# Reading the interface between a minibinder and ribosomal protein uL23

The starting design is a helical minibinder of 79 residues that lays its first two helices against bacterial large ribosomal subunit protein uL23.

Target sequence: MSNYKVIKTVVLTEKSSAAMEDQNKYTFKVASSANKIEIANAVQKIFNVKVQSVNTMNYTGKKKRQRTAMAGKKANWKKAIVTLKSGEIINLY

Starting binder sequence: SFLEELEELLDEQVNDLRNRPFPNESKLILVAKMYRTIFRAYVEMMPLSEAEREYLLKKMDRLGAEAVEEAAERIRRRQ

A model of the two together, with the target as the first chain:
């Protein structure tokens, strides 16, 4: 059974957008527990593409500026930059 | 439950579409299509009833379209 909810959202900044267009690199928010192998497998299955490499970075979730006890806990998250193999295109409907 | 997990994911993706300042409509549409692809894949993979699948996919279509239209209107007014 596949690891569900590995890929969550897409990070789209000016830098990541250029990397996507110029270098075939896609940046995602992923589950903090996911490793590079799980991320690569998820992207390949979801988008039907082959992955060349995955780079990950861990982030601490941001806290609101309120002066209360934590309204909830900060959620850690992981950013993944996924490089597709040459010639691969994510086909979207 | 899997239903609840997928509803949480959909809410996260829809809120991202509604709240993120996209530079243009092309980038908005790109991200929206990526979210649709991701969500459909998870609905297919998880052990859900046919009724649950239909409910989630209809919800995705409705909420996704609403979020995209709201965001697209904001982009157009900026330009």

Helix 1 runs along the target's N-terminal loop and strand, from target Tyr4 to Thr9. Helix 2 sets Met34 among the hydrophobic target residues Val10, Tyr26, Phe28, Phe47 and Leu92. All structures and binding outcomes here are computational estimates, and none has been measured.

Each mutant is made from, and compared with, the best design so far, called the template. Residues belong to the binder unless marked as the target's.

## Helix 2 and the loop leading into it

The first replacement, p.Lys33Arg, changes a helix 2 lysine that rests against target Leu92 and Tyr93. It is predicted to be harmless, without displacing the template. Arginine keeps the contact with target Leu92, so one long, positive side chain seems able to stand in for another.

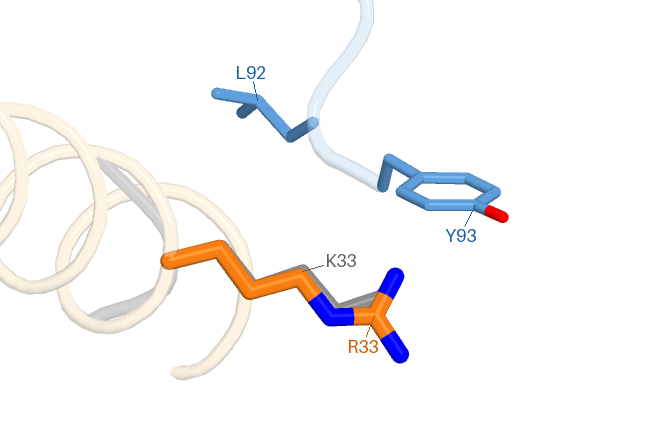
Replacement p.Lys33Arg, with the old side chain gray, the new one orange, and target Leu92 and Tyr93 blue. In every panel, a dashed line is a polar contact in that particular model; the description keeps to bonds found in a majority of the models.

In the loop, p.Arg20Thr replaces an arginine that hydrogen-bonds to the backbone of target Val10. The modelled interface improves, and this mutant becomes the template. Thr20 only grazes target Leu12, and Glu8 loses its salt bridge to target Lys5, so the contacts do not explain the gain.

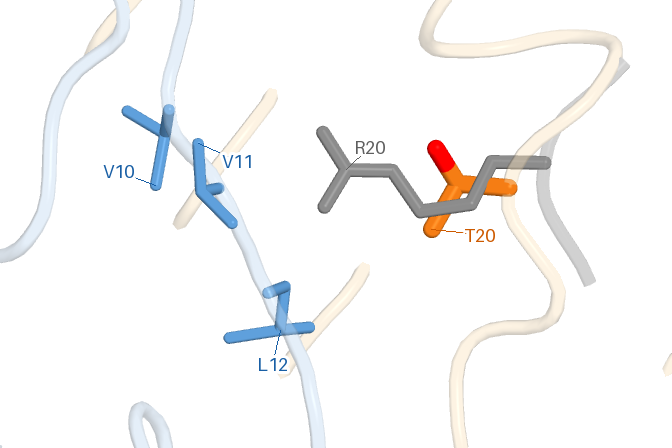
Replacement p.Arg20Thr beside target Val10, Val11 and Leu12.

## Along the two contact helices

The next mutant pairs p.Glu12Ser with p.Thr37Trp. Glu12, in helix 1, touches target Thr9 and forms a salt bridge with target Lys29, while Thr37, in helix 2, meets target Ile46 and Phe47. The pair is expected to hurt and is dropped. Trp37 reaches target Phe47 and Leu92, but Ser12 loses the salt bridge. Either the missing charge or the added bulk could be responsible.

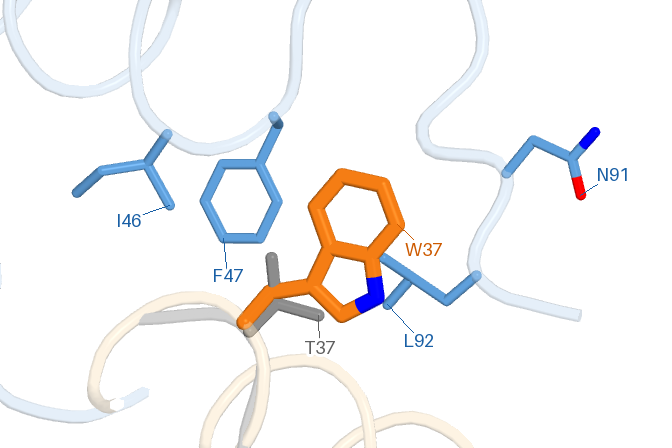
Replacement p.Thr37Trp among target Ile46, Phe47, Asn91 and Leu92.

Three replacements come together in p.Glu5Leu, p.Asp16Ala and p.Arg36Phe. In helix 1, Glu5 brushes target Tyr4 and Lys5, and Asp16 lies against target Thr9; in helix 2, Arg36 skims target Tyr93. The modelled interface deteriorates, so the template stays. Leu5 settles against target Lys5, but Ala16 and Phe36 make no lasting contact. Losing a polar neighbour for target Thr9 may contribute.

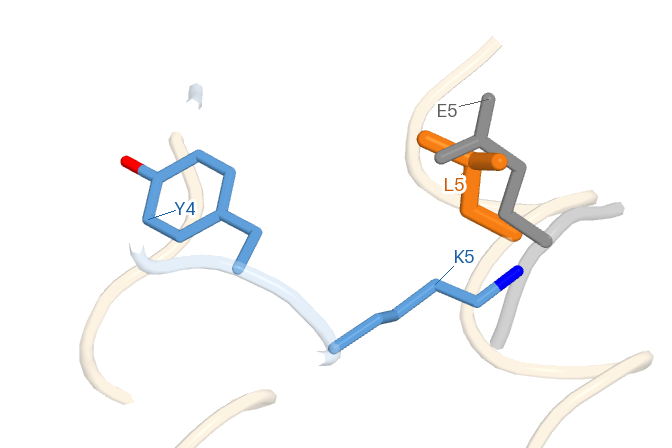
Replacement p.Glu5Leu beside target Tyr4 and Lys5.

On its own, p.Glu5Tyr puts a ring in place of that loosely engaged glutamate. The modelled interface holds about level, and the template is retained. Tyr5 leans on target Lys5, perhaps making up for whatever the glutamate's light contact offers.

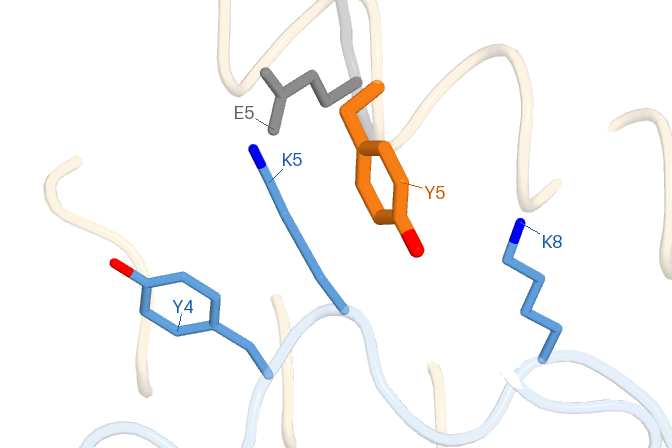
Replacement p.Glu5Tyr near target Tyr4, Lys5 and Lys8.

Another mutant combines p.Gln13Tyr in helix 1 with p.Tyr42Leu in helix 2. Gln13 hydrogen-bonds to the backbone of target Lys8. Tyr42 touches target Tyr4, Lys5 and Ile46 and hydrogen-bonds to the backbone of target Val6 and Ile7. The combination is predicted to be harmful and is set aside. Tyr13 preserves its backbone bond, whereas Leu42 retains only target Tyr4. Leucine's lack of a ring and hydroxyl is a plausible cause, though helix 1 also loses contacts.

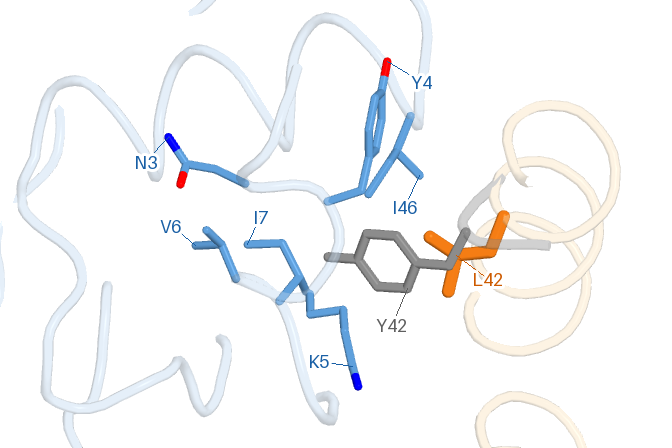
Replacement p.Tyr42Leu with target Asn3 through Ile7 and Ile46.

With p.Leu9Val and p.Lys33Ile, both helices change again. Leu9 sits against target Lys8, while Lys33 contacts target Leu92 and Tyr93 and hydrogen-bonds to the latter's backbone. The modelled interface deteriorates sharply, and the mutant is discarded. It cannot be placed reliably on the target, so its contacts are unknown. Both new residues are beta-branched, which may strain the helices.

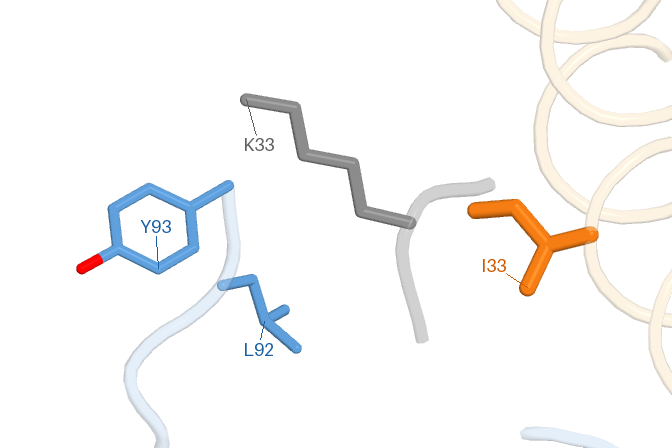
Replacement p.Lys33Ile, overlaid on the template's pose, beside target Leu92 and Tyr93.

## Around the connecting loop and the target's strand

Replacements p.Asn19Gln and p.Ser26Ala flank the loop, and neither original residue holds a contact with the target. They are predicted to be harmless but are not carried forward. The new residues also stay clear of the target, which probably explains the tolerance.

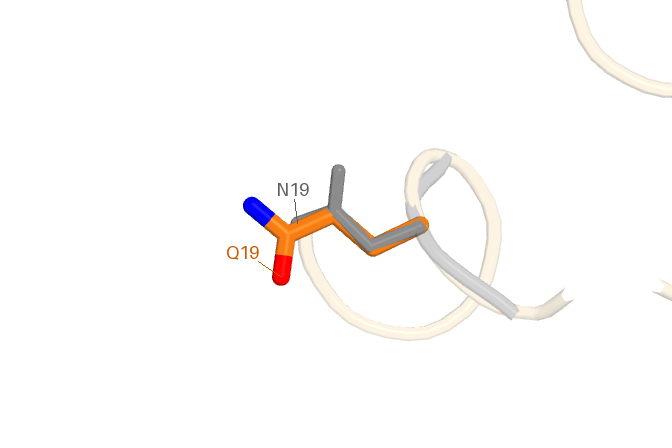
Replacement p.Asn19Gln, with no target residue close enough to draw.

In helix 3, p.Ala65Gly removes a methyl group that has no stable target partner. It is expected to make little difference, and the template stands. Gly65 has no partner either, and glycine's usual cost to a helix does not show in this prediction.

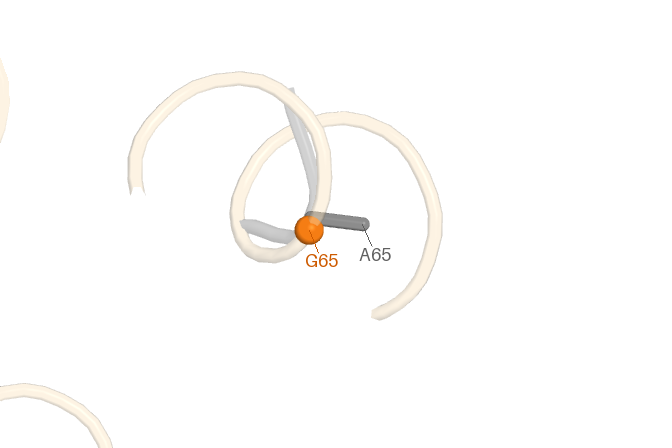
Replacement p.Ala65Gly, with no target residue nearby.

The next mutant carries p.Gln13Asp, p.Phe22Val and p.Arg36Ile. Gln13 bonds to the backbone of target Lys8, loop residue Phe22 covers target Leu12, and Arg36 just reaches target Tyr93. Together they are expected to hurt badly, and none is kept. All three new residues lack steady target contacts, and Leu9 and Glu12 lose theirs too. Aspartate lacks glutamine's hydrogen-bond donor and valine lacks phenylalanine's reach, so several losses may add up.

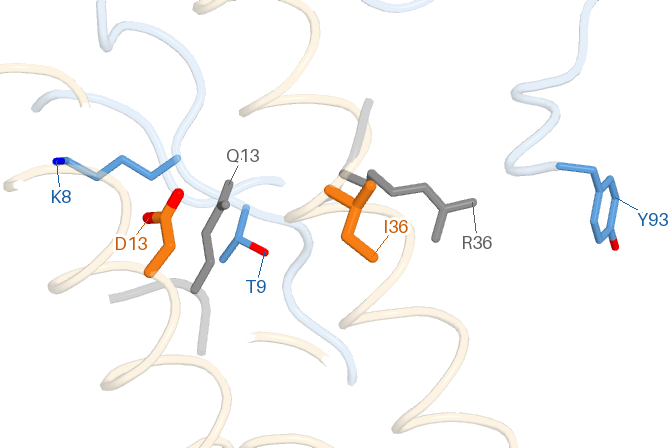
Replacements p.Gln13Asp and p.Arg36Ile with target Lys8, Thr9 and Tyr93.

Next come p.Pro21Val and p.Tyr35Asn. Loop residue Pro21 has no regular target contact, while Tyr35, in helix 2, lies on target Thr9 and Val10 and hydrogen-bonds to the latter's backbone. The pair is predicted to be helpful and gives the new template. Asn35 keeps the backbone bond, and Val21 stays off the target. Gln13 now touches target Thr9, Asp16 hydrogen-bonds to it, and Val31 reaches target Leu12. The smaller residue 35 may let its neighbours approach the strand, although the altered loop could also contribute.

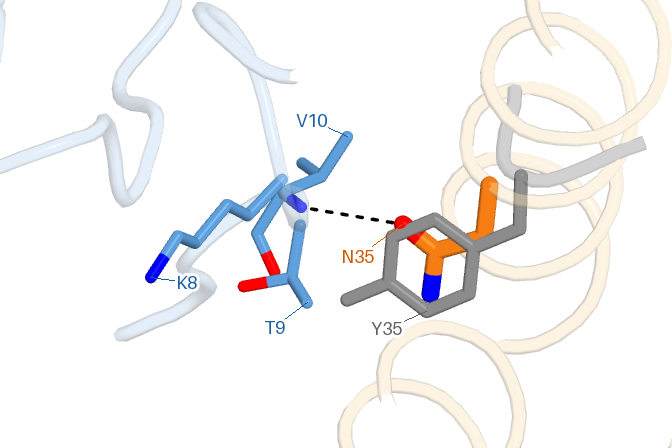
Replacement p.Tyr35Asn beside target Lys8, Thr9 and Val10.

In helix 2, p.Leu30Lys adds a charge where leucine meets target Met20. The modelled interface is neither clearly better nor worse, so leucine stays. Lys30 touches target Met20 and Leu92, suggesting that its hydrocarbon stem can supply similar packing.

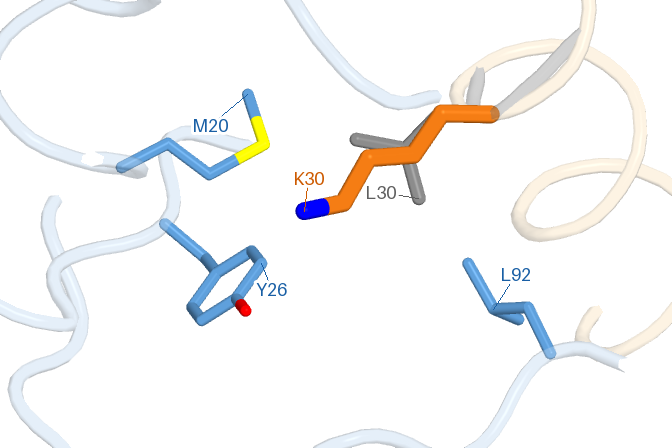
Replacement p.Leu30Lys among target Met20, Tyr26 and Leu92.

## Helix 1 and the target's N-terminal segment

Replacements p.Leu3Ala and p.Asp11Glu in helix 1 accompany p.Lys58Arg in helix 3. None of the original residues engages the target consistently. The modelled interface improves, and all three enter the template. The new residues also lack target contacts, but Leu6 now rests on target Tyr4. The effect seems indirect, perhaps because glutamate suits a helix better than aspartate, and no single replacement can be credited.

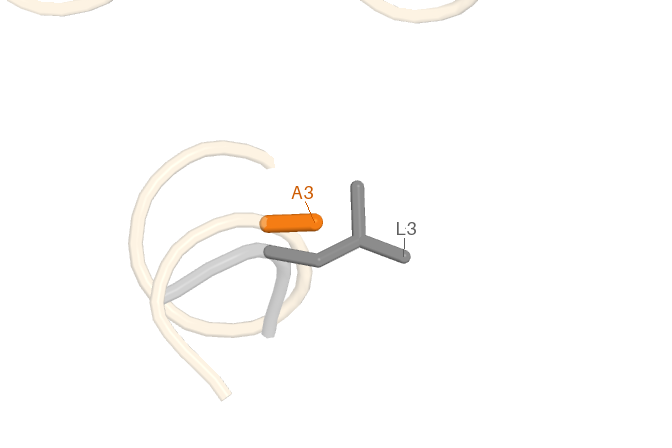
Replacement p.Leu3Ala, with no target residue in range.

In this template, Glu5 hydrogen-bonds to target Tyr4 and forms a salt bridge with target Lys5, and p.Glu5Val makes it nonpolar. The replacement is predicted to be very harmful and is rejected. Val5 touches target Lys5, but both polar interactions vanish, and Leu6 and Met45 leave target Tyr4. Glutamate probably matters more now than when it was loosely engaged and tyrosine could replace it.

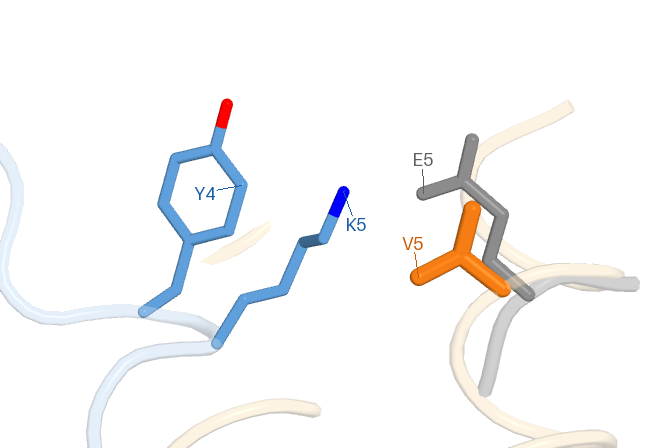
Replacement p.Glu5Val beside target Tyr4 and Lys5.

The pair p.Glu5Met and p.Lys33His changes the same glutamate and the lysine lying against target Leu92. The modelled interface deteriorates, leaving the template in place. His33 keeps that contact and bonds to the backbone of target Asn91, while Met5 offers only packing against target Lys5. Losing glutamate's polar interactions is a likely cause, though His33 may share the responsibility.

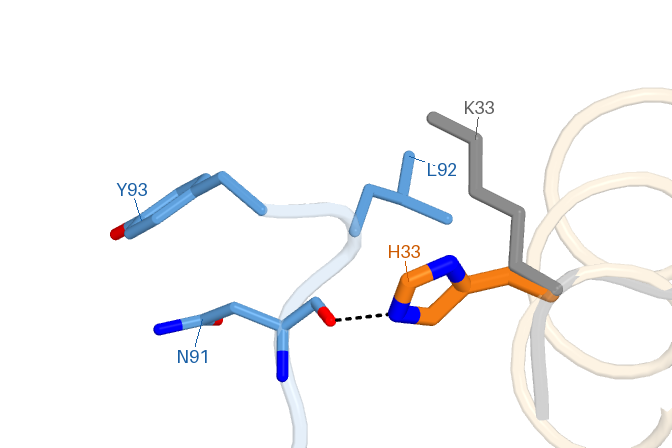
Replacement p.Lys33His with target Asn91, Leu92 and Tyr93.

With p.Glu5His, a polar ring replaces the partner of target Tyr4 and Lys5. This is expected to hurt, and glutamate remains. His5 holds no target contact, and Leu6 parts from target Tyr4. Polarity alone seems a poor substitute for a flexible, negatively charged side chain here.

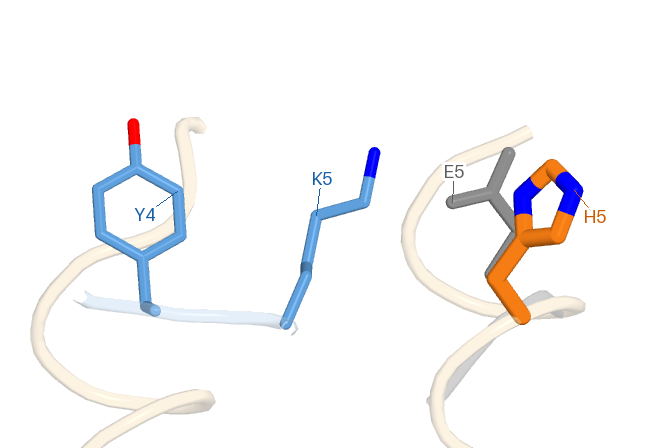
Replacement p.Glu5His near target Tyr4 and Lys5.

One position along, p.Leu6Ala shortens the leucine resting on target Tyr4. It is predicted to be harmful and is not adopted. Ala6 falls short of the target, Phe2 and Glu5 lose interactions with target Tyr4, and Tyr42 loses its bond to the backbone of target Ile7. Leucine appears to brace this whole cluster.

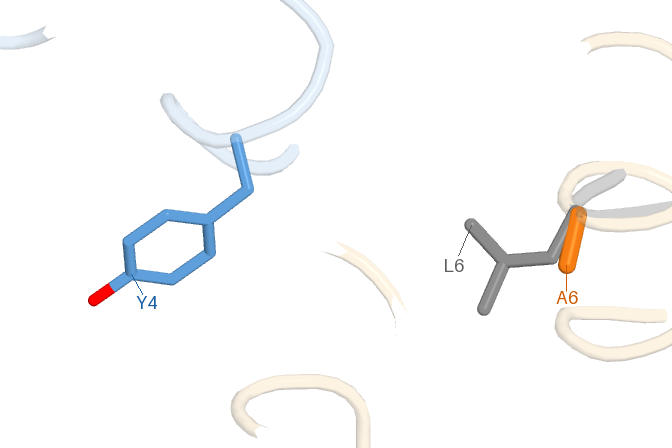
Replacement p.Leu6Ala beside target Tyr4.

Another mutant joins p.Gln13Asp, p.Asn35Phe and p.Met46Phe. Gln13 and Asn35 bond to the backbone of target Lys8 and Val10 respectively, and loop residue Met46 touches target Tyr4. The modelled interface deteriorates severely, so the template is kept. No reliable placement emerges from which to read contacts. Removing two amides that face the strand could explain this, as could crowding by the new rings.

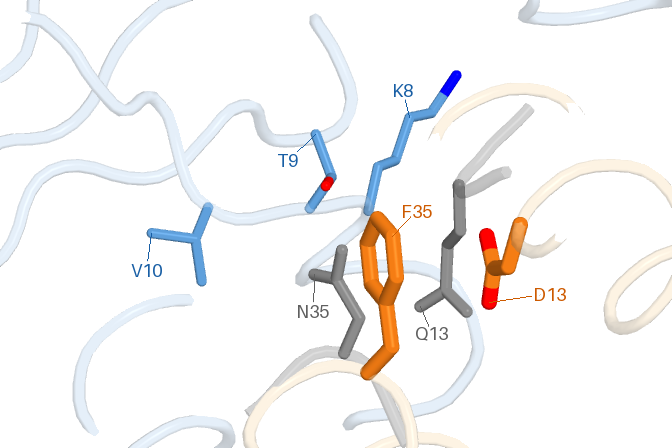
Replacements p.Gln13Asp and p.Asn35Phe with target Lys8, Thr9 and Val10.

## The whole interface

The best design carries p.Leu3Ala, p.Asp11Glu, p.Arg20Thr, p.Pro21Val, p.Tyr35Asn and p.Lys58Arg. Its interface is modelled with confidence and is predicted to be far better than the starting one.

Final binder sequence: SFAEELEELLEEQVNDLRNTVFPNESKLILVAKMNRTIFRAYVEMMPLSEAEREYLLRKMDRLGAEAVEEAAERIRRRQ

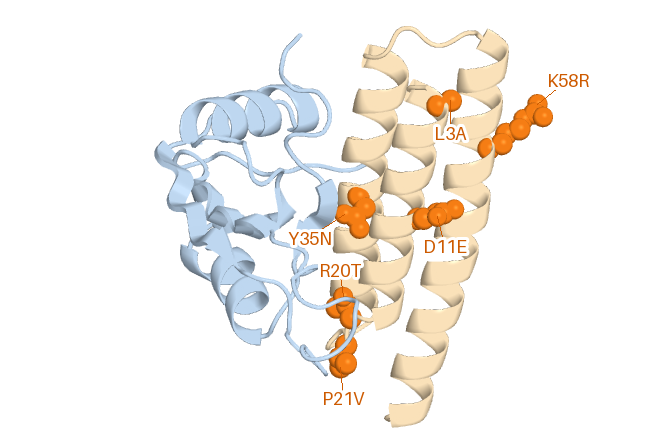
The final complex, with the target pale blue, the binder pale orange, and side chains that differ from the start as orange spheres.

The predictions favor a binder that combines hydrophobic packing with hydrogen bonds to the target's backbone. Met34 and Ile38 cover the patch around target Phe28 and Phe47, although no mutant tests them. Gln13, Asn35 and Tyr42 bond to the backbone between target Val6 and Val10, supported by Asp16 at target Thr9 and Glu12 at target Lys29. Amides at 13 and 35, tyrosine at 42 and acids at 12 and 16 therefore look suitable, with the caution that these positions change only in combination.

The clearest single-replacement evidence lies at target Tyr4 and Lys5, where the predictions for the final design favor glutamate at position 5 and a leucine-sized hydrophobic residue at position 6. Positions 30 and 33 tolerate the long, positive side chains tried there. The predictions argue against removing an engaged Glu5 or shortening Leu6 and, less directly, against aspartate at 13 or beta-branched residues at both 9 and 33.